Reading the interface of a minibinder against M6_Spy0233

The starting design is a 68-residue minibinder that lays two helices against M6_Spy0233, an uncharacterized protein from Streptococcus pyogenes serotype M6.

Starting design: GKVKISDFKSAEEAAQYLIRKGRELKKRQFEMEDNGASEAEELKYIREYNDRQRLMREFFQEVFSKLQ

Target: MYQVIHTNKESKMVDNRMRFTIDRSMQFPLVEIDLEHGGSVYLQQGSMVYHTENVTLNTKLNGKGSGLGKLVGAIGRSMVSGESMFITQAMSDGDGKLALAPNTPGQIVALELGEKQYRLNDGAFLALDGSAQYKMERQNIGKALFGGQGGLFVMTTEGLGTLLANSFGSIKKITLDGGTMTIDNAHVVAWSRELDYDIHLENGFMQSIGTGEGVINTFRGHGEIYIQSLNLEQFAGTLKRYLPTSSN

The two are predicted to dock like this:
């Protein structure tokens, strides 16, 4: 009886990971994603440009006991993170294709997950392989900052797959090799999960309550930090009148 | 409704609207996560969110077209 050997028992995880192509020729990048049967991708709500008929979107919001339990786990933090409220899952039952676009001009970066995992500010998420896991954590920095609801969301990844993040303007990777670094949080895209971070108000910015100005992120340890060259509030504050008025 | 970029007096006013709307939507997201929401409330949120994201893309297209 000859058994072993060169066979079959080596694959345990079926990896239905997305294949993707990022068009970097323009200031308004586009990513096109191919999904095989059974493949899925989480995507930023509102980023969909097109999808083929064999791609089904599940934009199901938290419907309480709707059967979203496996990746959201307890009703607590995972359900509170609102995965179904601002993250859509696209699923393919064939040779599916879809296209995503960020809503700000800049770049799309692909970050491979495995030994490296990341945290992202909630504006930077574009897409994540359906085989990976994530959670959203509220950062309760000063209740008055957002009219008494205070806080920002940070996404944390786990598992295997590719994470697609987007930037406003150019993106730059910073490597922190010990020590600390403080960055305007509006310019932070993503960072290594193992970095310690602290999102807080910079001294003297209490008058900016409700605008988000003066929110900084202090990093400590070893890892990567991805930053963007622009942020929407800064851009808006420097604009001149470029758009026509509603008068005609 | 169907807000258009041309409804604003200036690019600055359009950008300020988009920033304020984004904060409003985030606040409503927190409230819905904390308190729960009906299916109707969730659908309303999704529609408004999608409208704002569409308007964001229109805003940048208009701004860049005027720089040509």
């Amino acid at each position: 009886m000859y058994q072993v050997i060169h066979t079959n028992k080596e694959s345990k995880m079926v990896d239905n990971r997305m294949r993707f192509t990022i068009d970097r020729s323009m200031q308004f990048p586009l990513v096109e994603i191919d999904l095989e049967h059974g493949g899925s991708v989480y995507l930023q709500q509102g980023s969909m440009v097109y999808h083929t008929e064999n791609v089904t979107l599940n934009t199901k919001l938290n419907g309480k006991g709707s059967g979203l339990g496996k990746l959201v786990g307890a009703i607590g933090r995972s359900m509170v993170s609102g995965e179904s409220m601002f993250i859509t899952q696209a699923m393919s039952d064939g040779d599916g294709k879809l296209a995503l676009a960020p809503n700000t001009p800049g770049q799309i970066v692909a970050l491979e997950l495995g030994e490296k995992q990341y945290r992202l500010n909630d504006g930077a998420f574009l897409a994540l392989d359906g085989s990976a896991q994530y959670k959203m954590e509220r950062q309760n920095i000063g209740k008055a900052l957002f009219g008494g609801q205070g806080g920002l969301f940070v996404m944390t990844t786990e598992g295997l797959g590719t994470l697609l993040a987007n930037s406003f303007g150019s993106i730059k990777k910073i490597t922190l090799d010990g020590g600390t670094m403080t960055i305007d949080n509006a310019h932070v895209v993503a960072w290594s999960r193992e970095l310690d971070y602290d999102i807080h108000l910079e001294n003297g910015f209490m008058q900016s309550i409700g605008t988000g100005e003066g929110v900084i992120n202090t990093f400590r340890g070893h890892g990567e930090i991805y930053i963007q060259s622009l942020n929407l509030e800064q851009f808006a504050g420097t604009l001149k009148r470029y758009l026509p008025t509603s008068s005609n | 409704g169907k807000v258009k970029i041309s409804d604003f007096k200036s690019a600055e006013e359009a950008a300020q609207y988009l920033i304020r709307k984004g904060r409003e939507l985030k606040k409503r997201q927190f409230e819905m996560e904390d308190n729960g929401a009906s299916e109707a409330e969730e659908l309303k949120y999704i529609r408004e969110y999608n409208d704002r994201q569409r308007l964001m893309r229109e805003f940048f297209q208009e701004v860049f077209s005027k720089l040509q």

The binder's first helix runs from the target's Leu243, past Glu233, to a patch around Phe153 and Arg138. Its second helix rests Phe59, Phe60 and Phe64 on a largely nonpolar target surface that includes Phe28, Pro105 and Phe235. Below, residues belong to the binder unless assigned to the target. All structures and binding changes here are computed predictions, not observations.

Problem: Consider Glu12→Gln, Arg23→Leu, Glu31→Gln and Ile46→Ser. Do they raise, lower or preserve predicted binding?

Solution: They lower it slightly, so the starting design stays. Arg23 forms a salt bridge with the target's Glu233 and hydrogen bonds to the target backbone at Gly210 and Thr211. Leucine's side chain can do neither, a plausible cost, but the variant cannot be placed reliably and the other substitutions may contribute.

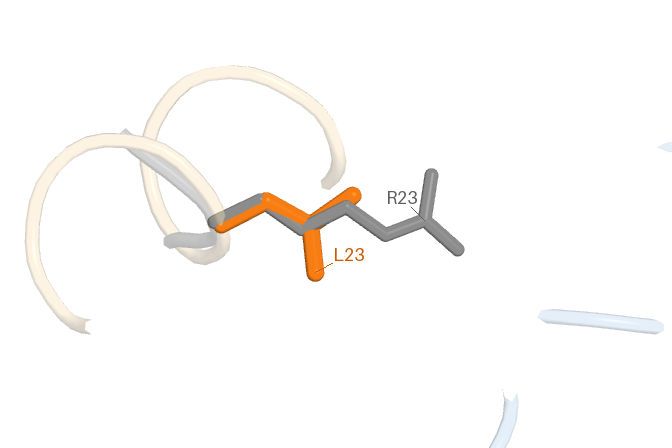
Arg23→Leu with the old binder laid onto the new pose, the old side chain gray and the new one orange; target residues, blue in other close-ups, are too distant to draw. Dashes in these pictures mark polar contacts in a single prediction; the text counts only contacts that most of the models share.

Problem: How would Phe30→Met and Met56→Leu change the interaction with the target?

Solution: By prediction, they likely wouldn't change it, and neither is kept. Phe30 lies against the target's Arg138 and Phe153, and Met56 against the target's Asn103 and Leu232. Both replacements remain hydrophobic, which may explain the tolerance, although their modelled contacts are uncertain.

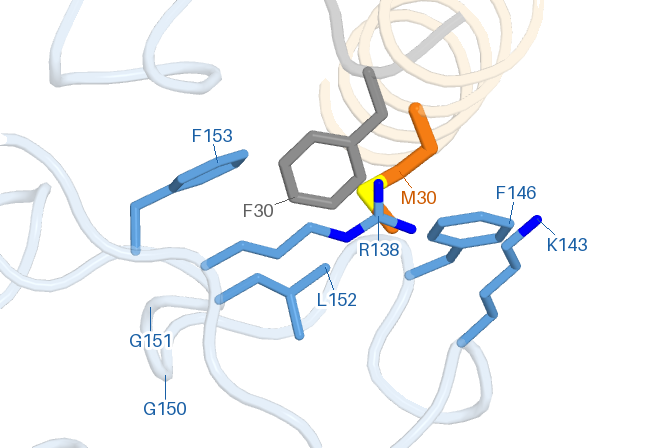
Phe30→Met with target residues including Arg138, Leu152 and Phe153.

Problem: Would a designer regret ordering Ile19→Tyr, Gln29→Ile, Glu31→Thr and Lys66→Val?

Solution: Probably; predicted binding gets worse, and the variant is dropped. Ile19 fits against the target's Leu232 and Glu233, and Gln29 against the target's Phe86 and Phe153. A bulky tyrosine or branched isoleucine might disturb those fits, but without a dependable pose this is conjecture.

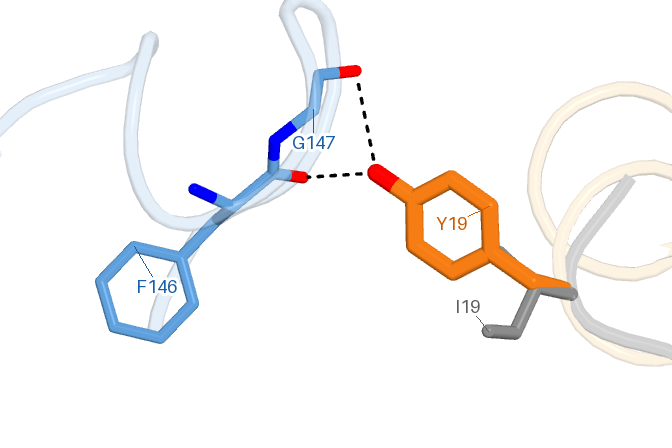
Ile19→Tyr, with the old binder laid onto the new pose, beside the target's Phe146 and Gly147.

Problem: Is the effect of Ser6→Phe and Asp34→Val on computed affinity positive, negative or null?

Solution: Essentially null, so the starting design remains. Ser6 has no lasting target contact, while Asp34 pairs with the target's Arg138. Valine cannot make that salt bridge, which suggests it is dispensable here, though the variant's placement is unresolved.

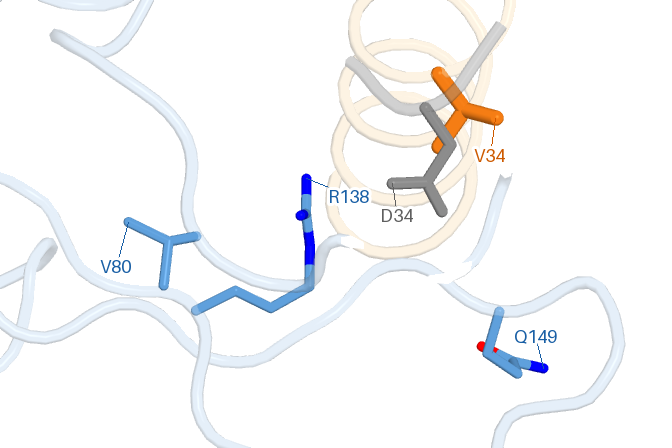
Asp34→Val with the target's Val80, Arg138 and Gln149.

Problem: In which direction do Ile5→Val, Ala11→Leu, Arg23→Lys and Gln29→Met push predicted binding?

Solution: Nowhere; it stays about level, and none is kept. Position 5 stays off the target, Leu11 meets the target's Leu243 as alanine does, and Lys23 preserves the salt bridge to the target's Glu233. Met29 adds the target's Met85 to its aromatic neighbours, but the binder shifts and Met32 loses that same partner. Gains and losses may cancel.

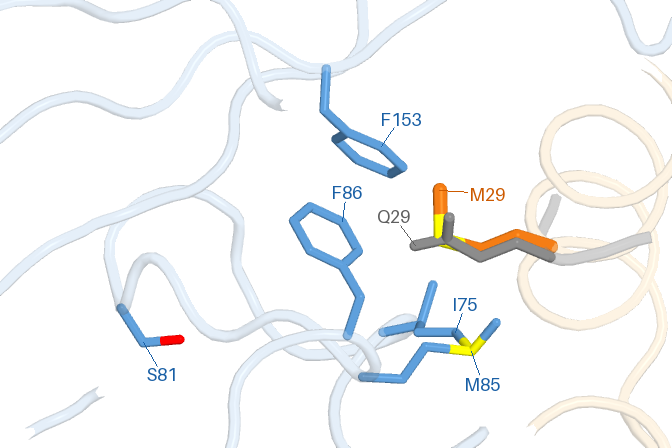
Gln29→Met with target residues including Met85, Phe86 and Phe153.

Problem: Determine whether modelled binding rises after Tyr49→Asn and Asn50→Ser.

Solution: No, it stays roughly flat, and the starting design stands. Tyr49 leans on the target's Gln45, to which Asn50 hydrogen bonds. In a shifted pose, the smaller Asn49 only grazes the target's Gln44, while Ser50 bonds to the target backbone at Gly46. This polar patch seems to accept several arrangements.

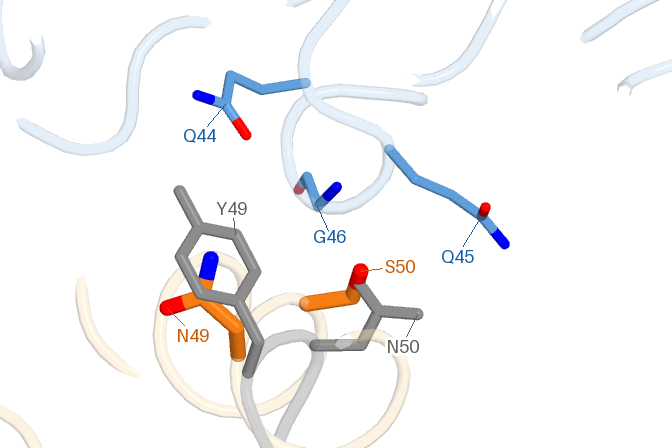
Asn50→Ser and Tyr49→Asn with the target's Gln44, Gln45 and Gly46.

Problem: Consider Ser10→Thr, Ala11→Leu, Tyr45→Thr and Met56→Leu. Do they raise, lower or preserve predicted binding?

Solution: They raise it greatly, and all four enter the best design so far. Thr10 reaches the target's Tyr242, where serine has no stable contact. Leu11 adds a backbone-to-backbone hydrogen bond with the target's Leu243, and the backbones of Phe8 and Lys9 bond to the target's Thr245. Thr45 settles on the target's Met85 and Phe86, whereas tyrosine only brushes the former. Leu56 keeps methionine's partners and adds the target's Thr104.

Securing the target's tail and improving the packing may outweigh the hydrogen bonds lost from Asn50 and Gln53. No substitution earns the credit alone, and both leucines also appear in neutral variants.

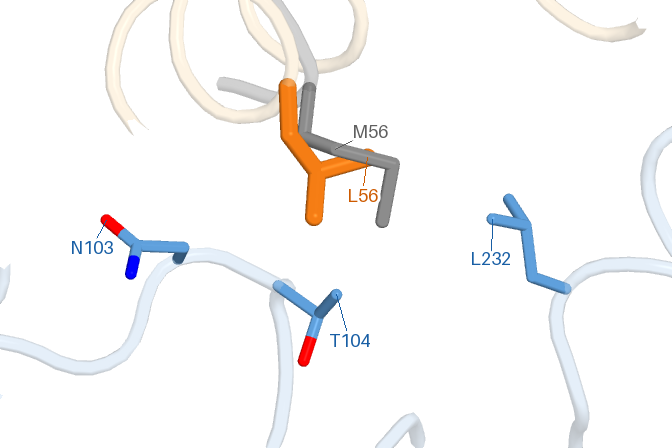
Met56→Leu with the target's Asn103, Thr104 and Leu232.

Problem: How would Lys26→Asn, Gln29→Met, Arg47→Glu and Ser65→Lys change the interaction of the best design so far with the target?

Solution: They are predicted to weaken it sharply and are discarded. Asn26 bonds to the target's Ser84 and Gly151, where lysine makes only glancing contacts. However, Met29 trades the target's Phe153 for Val80, and Glu47 loses arginine's contact with the target's Leu61. Position 65 stays free. The binder shifts, and Phe8 and Lys9 lose their bonds to the target's Thr245, so the cost may lie in the overall rearrangement.

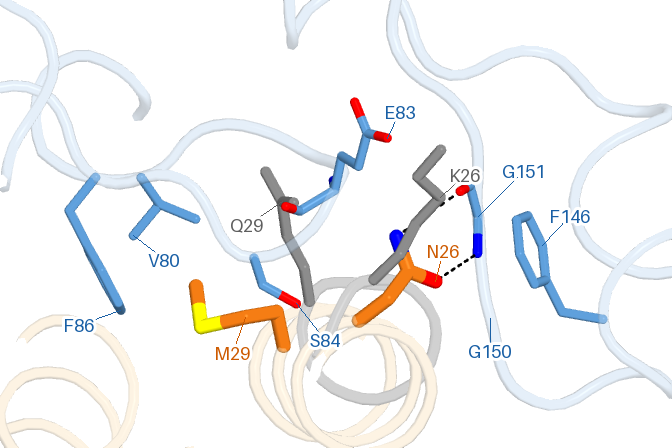
Lys26→Asn and Gln29→Met with target residues including Val80, Ser84, Phe86 and Gly151.

Problem: Would a designer regret ordering Glu12→Gln, Lys26→Arg, Thr45→Ala and Arg47→Glu?

Solution: Not really; expected binding is about unchanged, though none is adopted. Gln12 hydrogen bonds to the target backbone at Ala236 and Leu239, which glutamate hardly reaches, and Arg26 forms a salt bridge with the target's Asp122. Meanwhile, Ala45 gives up the target's Met85, and Glu47 the target's Leu61. New polar contacts may simply offset lost packing.

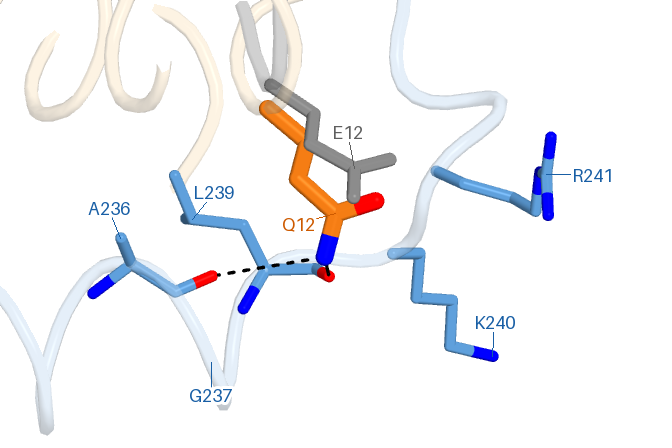
Glu12→Gln with target residues including Ala236, Leu239 and Arg241.

Problem: Is the effect of Glu12→Gln, Gln29→Met, Ile46→Leu and Leu56→Lys on computed affinity positive, negative or null?

Solution: Strongly negative, so the variant is dropped. Gln12 again bonds to the target backbone, Met29 again leaves the target's Phe153, and Leu46 exchanges the target's Leu61 and Met85 for Ile75 and Phe86. Lys56 gains a salt bridge with the target's Glu83 but abandons the target's Thr104 and Leu232. Putting a charge in place of that nonpolar packing is a reasonable suspect, though it is not tested alone.

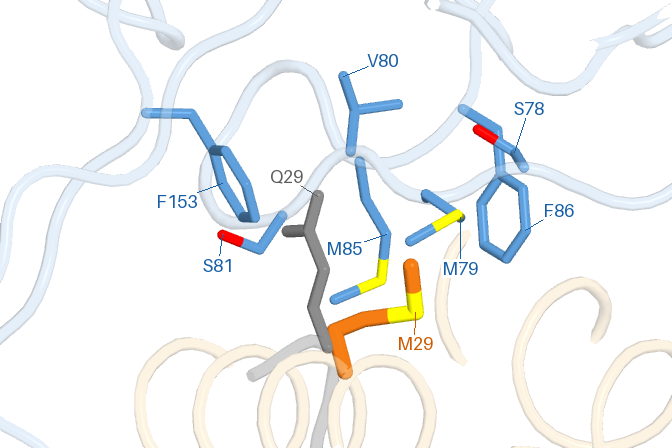
Gln29→Met with target residues including Met79, Val80, Met85 and Phe153.

Problem: In which direction do Ile5→Val and Asn50→Asp push predicted binding?

Solution: Nowhere much, and neither is kept. Asp50 adds a hydrogen bond to the target's Gln45, which asparagine merely rests against. The shorter Val5 loses the target's Thr245, and the backbone bonds to the target's Leu243 and Thr245 go too. Lys9 instead bonds to the target's Asn248, suggesting that the tail can be held in more than one way.

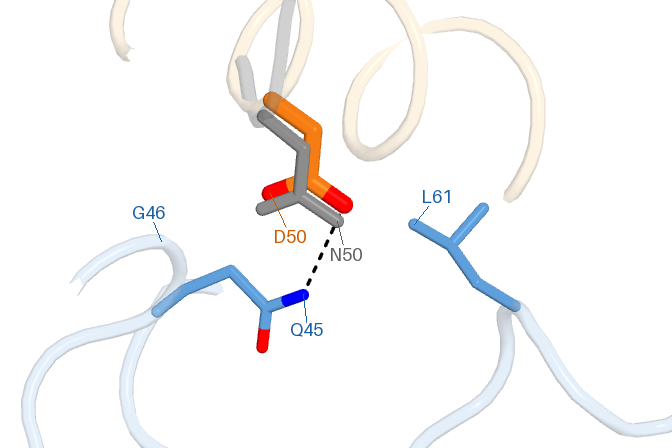
Asn50→Asp with the target's Gln45, Gly46 and Leu61.

Problem: Determine whether modelled binding rises after Glu12→Gln, Lys26→Asn, Phe30→Met and Glu33→Gln.

Solution: Yes, it rises, and all four are carried forward. Gln12 now rests on the target's Leu239, while position 26 remains marginal. Met30 keeps the target's Arg138, Leu152 and Phe153 as partners. Gln33 gives up a salt bridge to that arginine but stays on that phenylalanine. Nearby, Gln29 gains a hydrogen bond to the target backbone at Met85. Flexible, neutral side chains may let this region settle, but the contacts do not single out a cause.

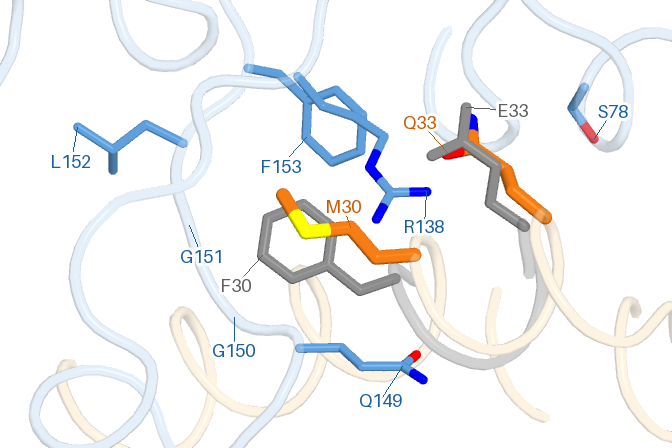
Phe30→Met and Glu33→Gln with target residues including Arg138, Leu152 and Phe153.

Problem: Consider Met30→Ile, Glu31→Arg, Thr45→Ala and Asn50→Asp. Do they raise, lower or preserve predicted binding?

Solution: They lower it greatly, and the best design so far stands. Ile30 retains only the target's Arg138, Ala45 loses the target's Phe86, and Gln29 loses its bond to the target's Met85. Position 31 stays out of contact, and Asp50 bonds to the target's Gln45. Since Ala45 and Asp50 also occur in neutral variants, suspicion falls on the shorter, branched Ile30, although the charge reversal at 31 could matter.

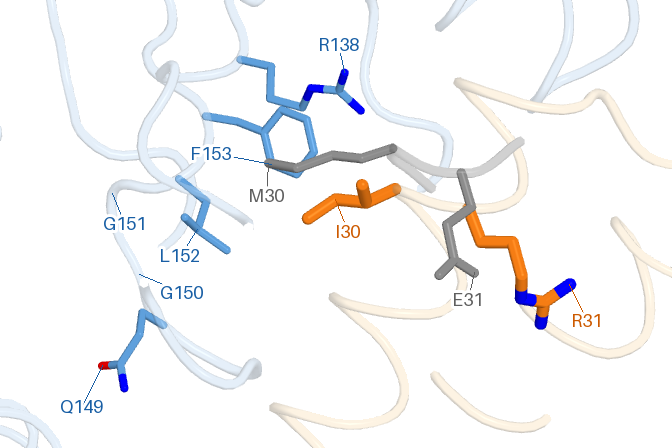
Met30→Ile and Glu31→Arg with target residues including Arg138, Gln149 and Phe153.

Problem: How would Asn26→Val and Glu42→Val change the interaction with the target?

Solution: They are predicted to strengthen it slightly, and both are kept. Val26 sits against the target's Phe153, which asparagine only skims. Val42 gives up a salt bridge with the target's Lys60 and lies against the target's Ile75 and Met85. Small hydrophobic side chains plausibly suit these nonpolar neighbours, though their contributions cannot be separated.

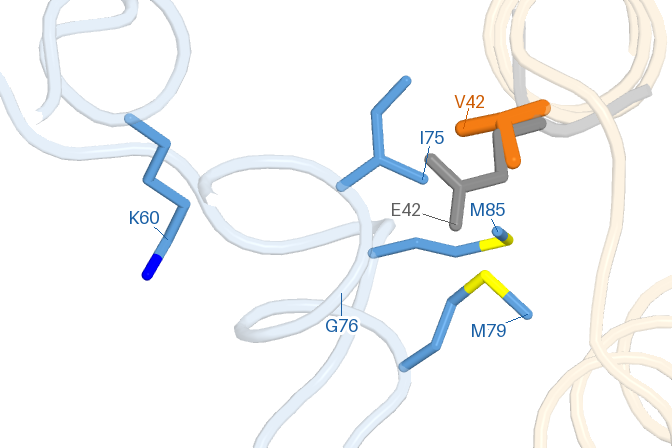
Glu42→Val with target residues including Lys60, Ile75, Met79 and Met85.

This last variant is the overall best, with a confidently modelled interface and far better predicted binding than the start.

Final design: GKVKISDFKTLQEAAQYLIRKGRELVKRQMEMQDNGASEAEVLKTIREYNDRQRLLREFFQEVFSKLQ

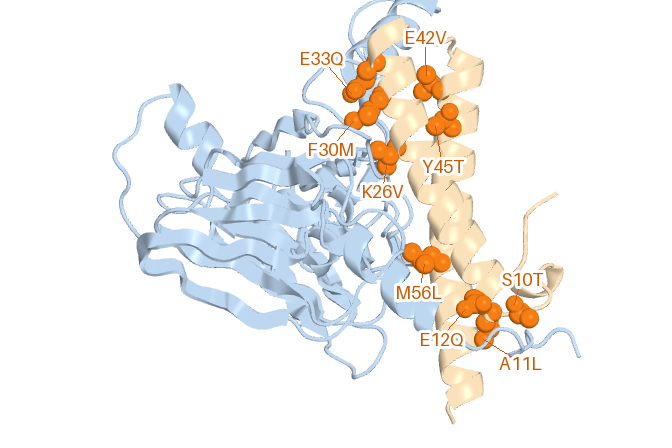
The whole final complex, with the target pale blue, the binder pale orange and side chains that differ from the start as orange spheres.

The predictions favor a binder that covers the target's nonpolar patches and holds its tail. Phe59, Phe60 and Phe64, never varied, cover the surface around the target's Phe28, Pro105 and Phe235, with hydrophobic Ile19 and Leu56 on the target's Leu232. Thr10, Leu11 and neutral Gln12 engage the target from Ala236 to Thr245, partly through backbone hydrogen bonds. Around the target's Phe153, Met85 and Phe86, the favored combination is compact Val26, Val42 and Thr45, flexible Met30, and neutral, polar Gln29 and Gln33. A positive side chain at 23 pairs with the target's Glu233, whereas the salt bridges from 33 and 42 appear expendable.

The predictions lean against lysine at 56, isoleucine at 30, tyrosine at 19, leucine at 23 and hydrophobic replacements for Gln29, which appear only in neutral or worse variants. Each warning is an inference, because every one of these substitutions comes with others.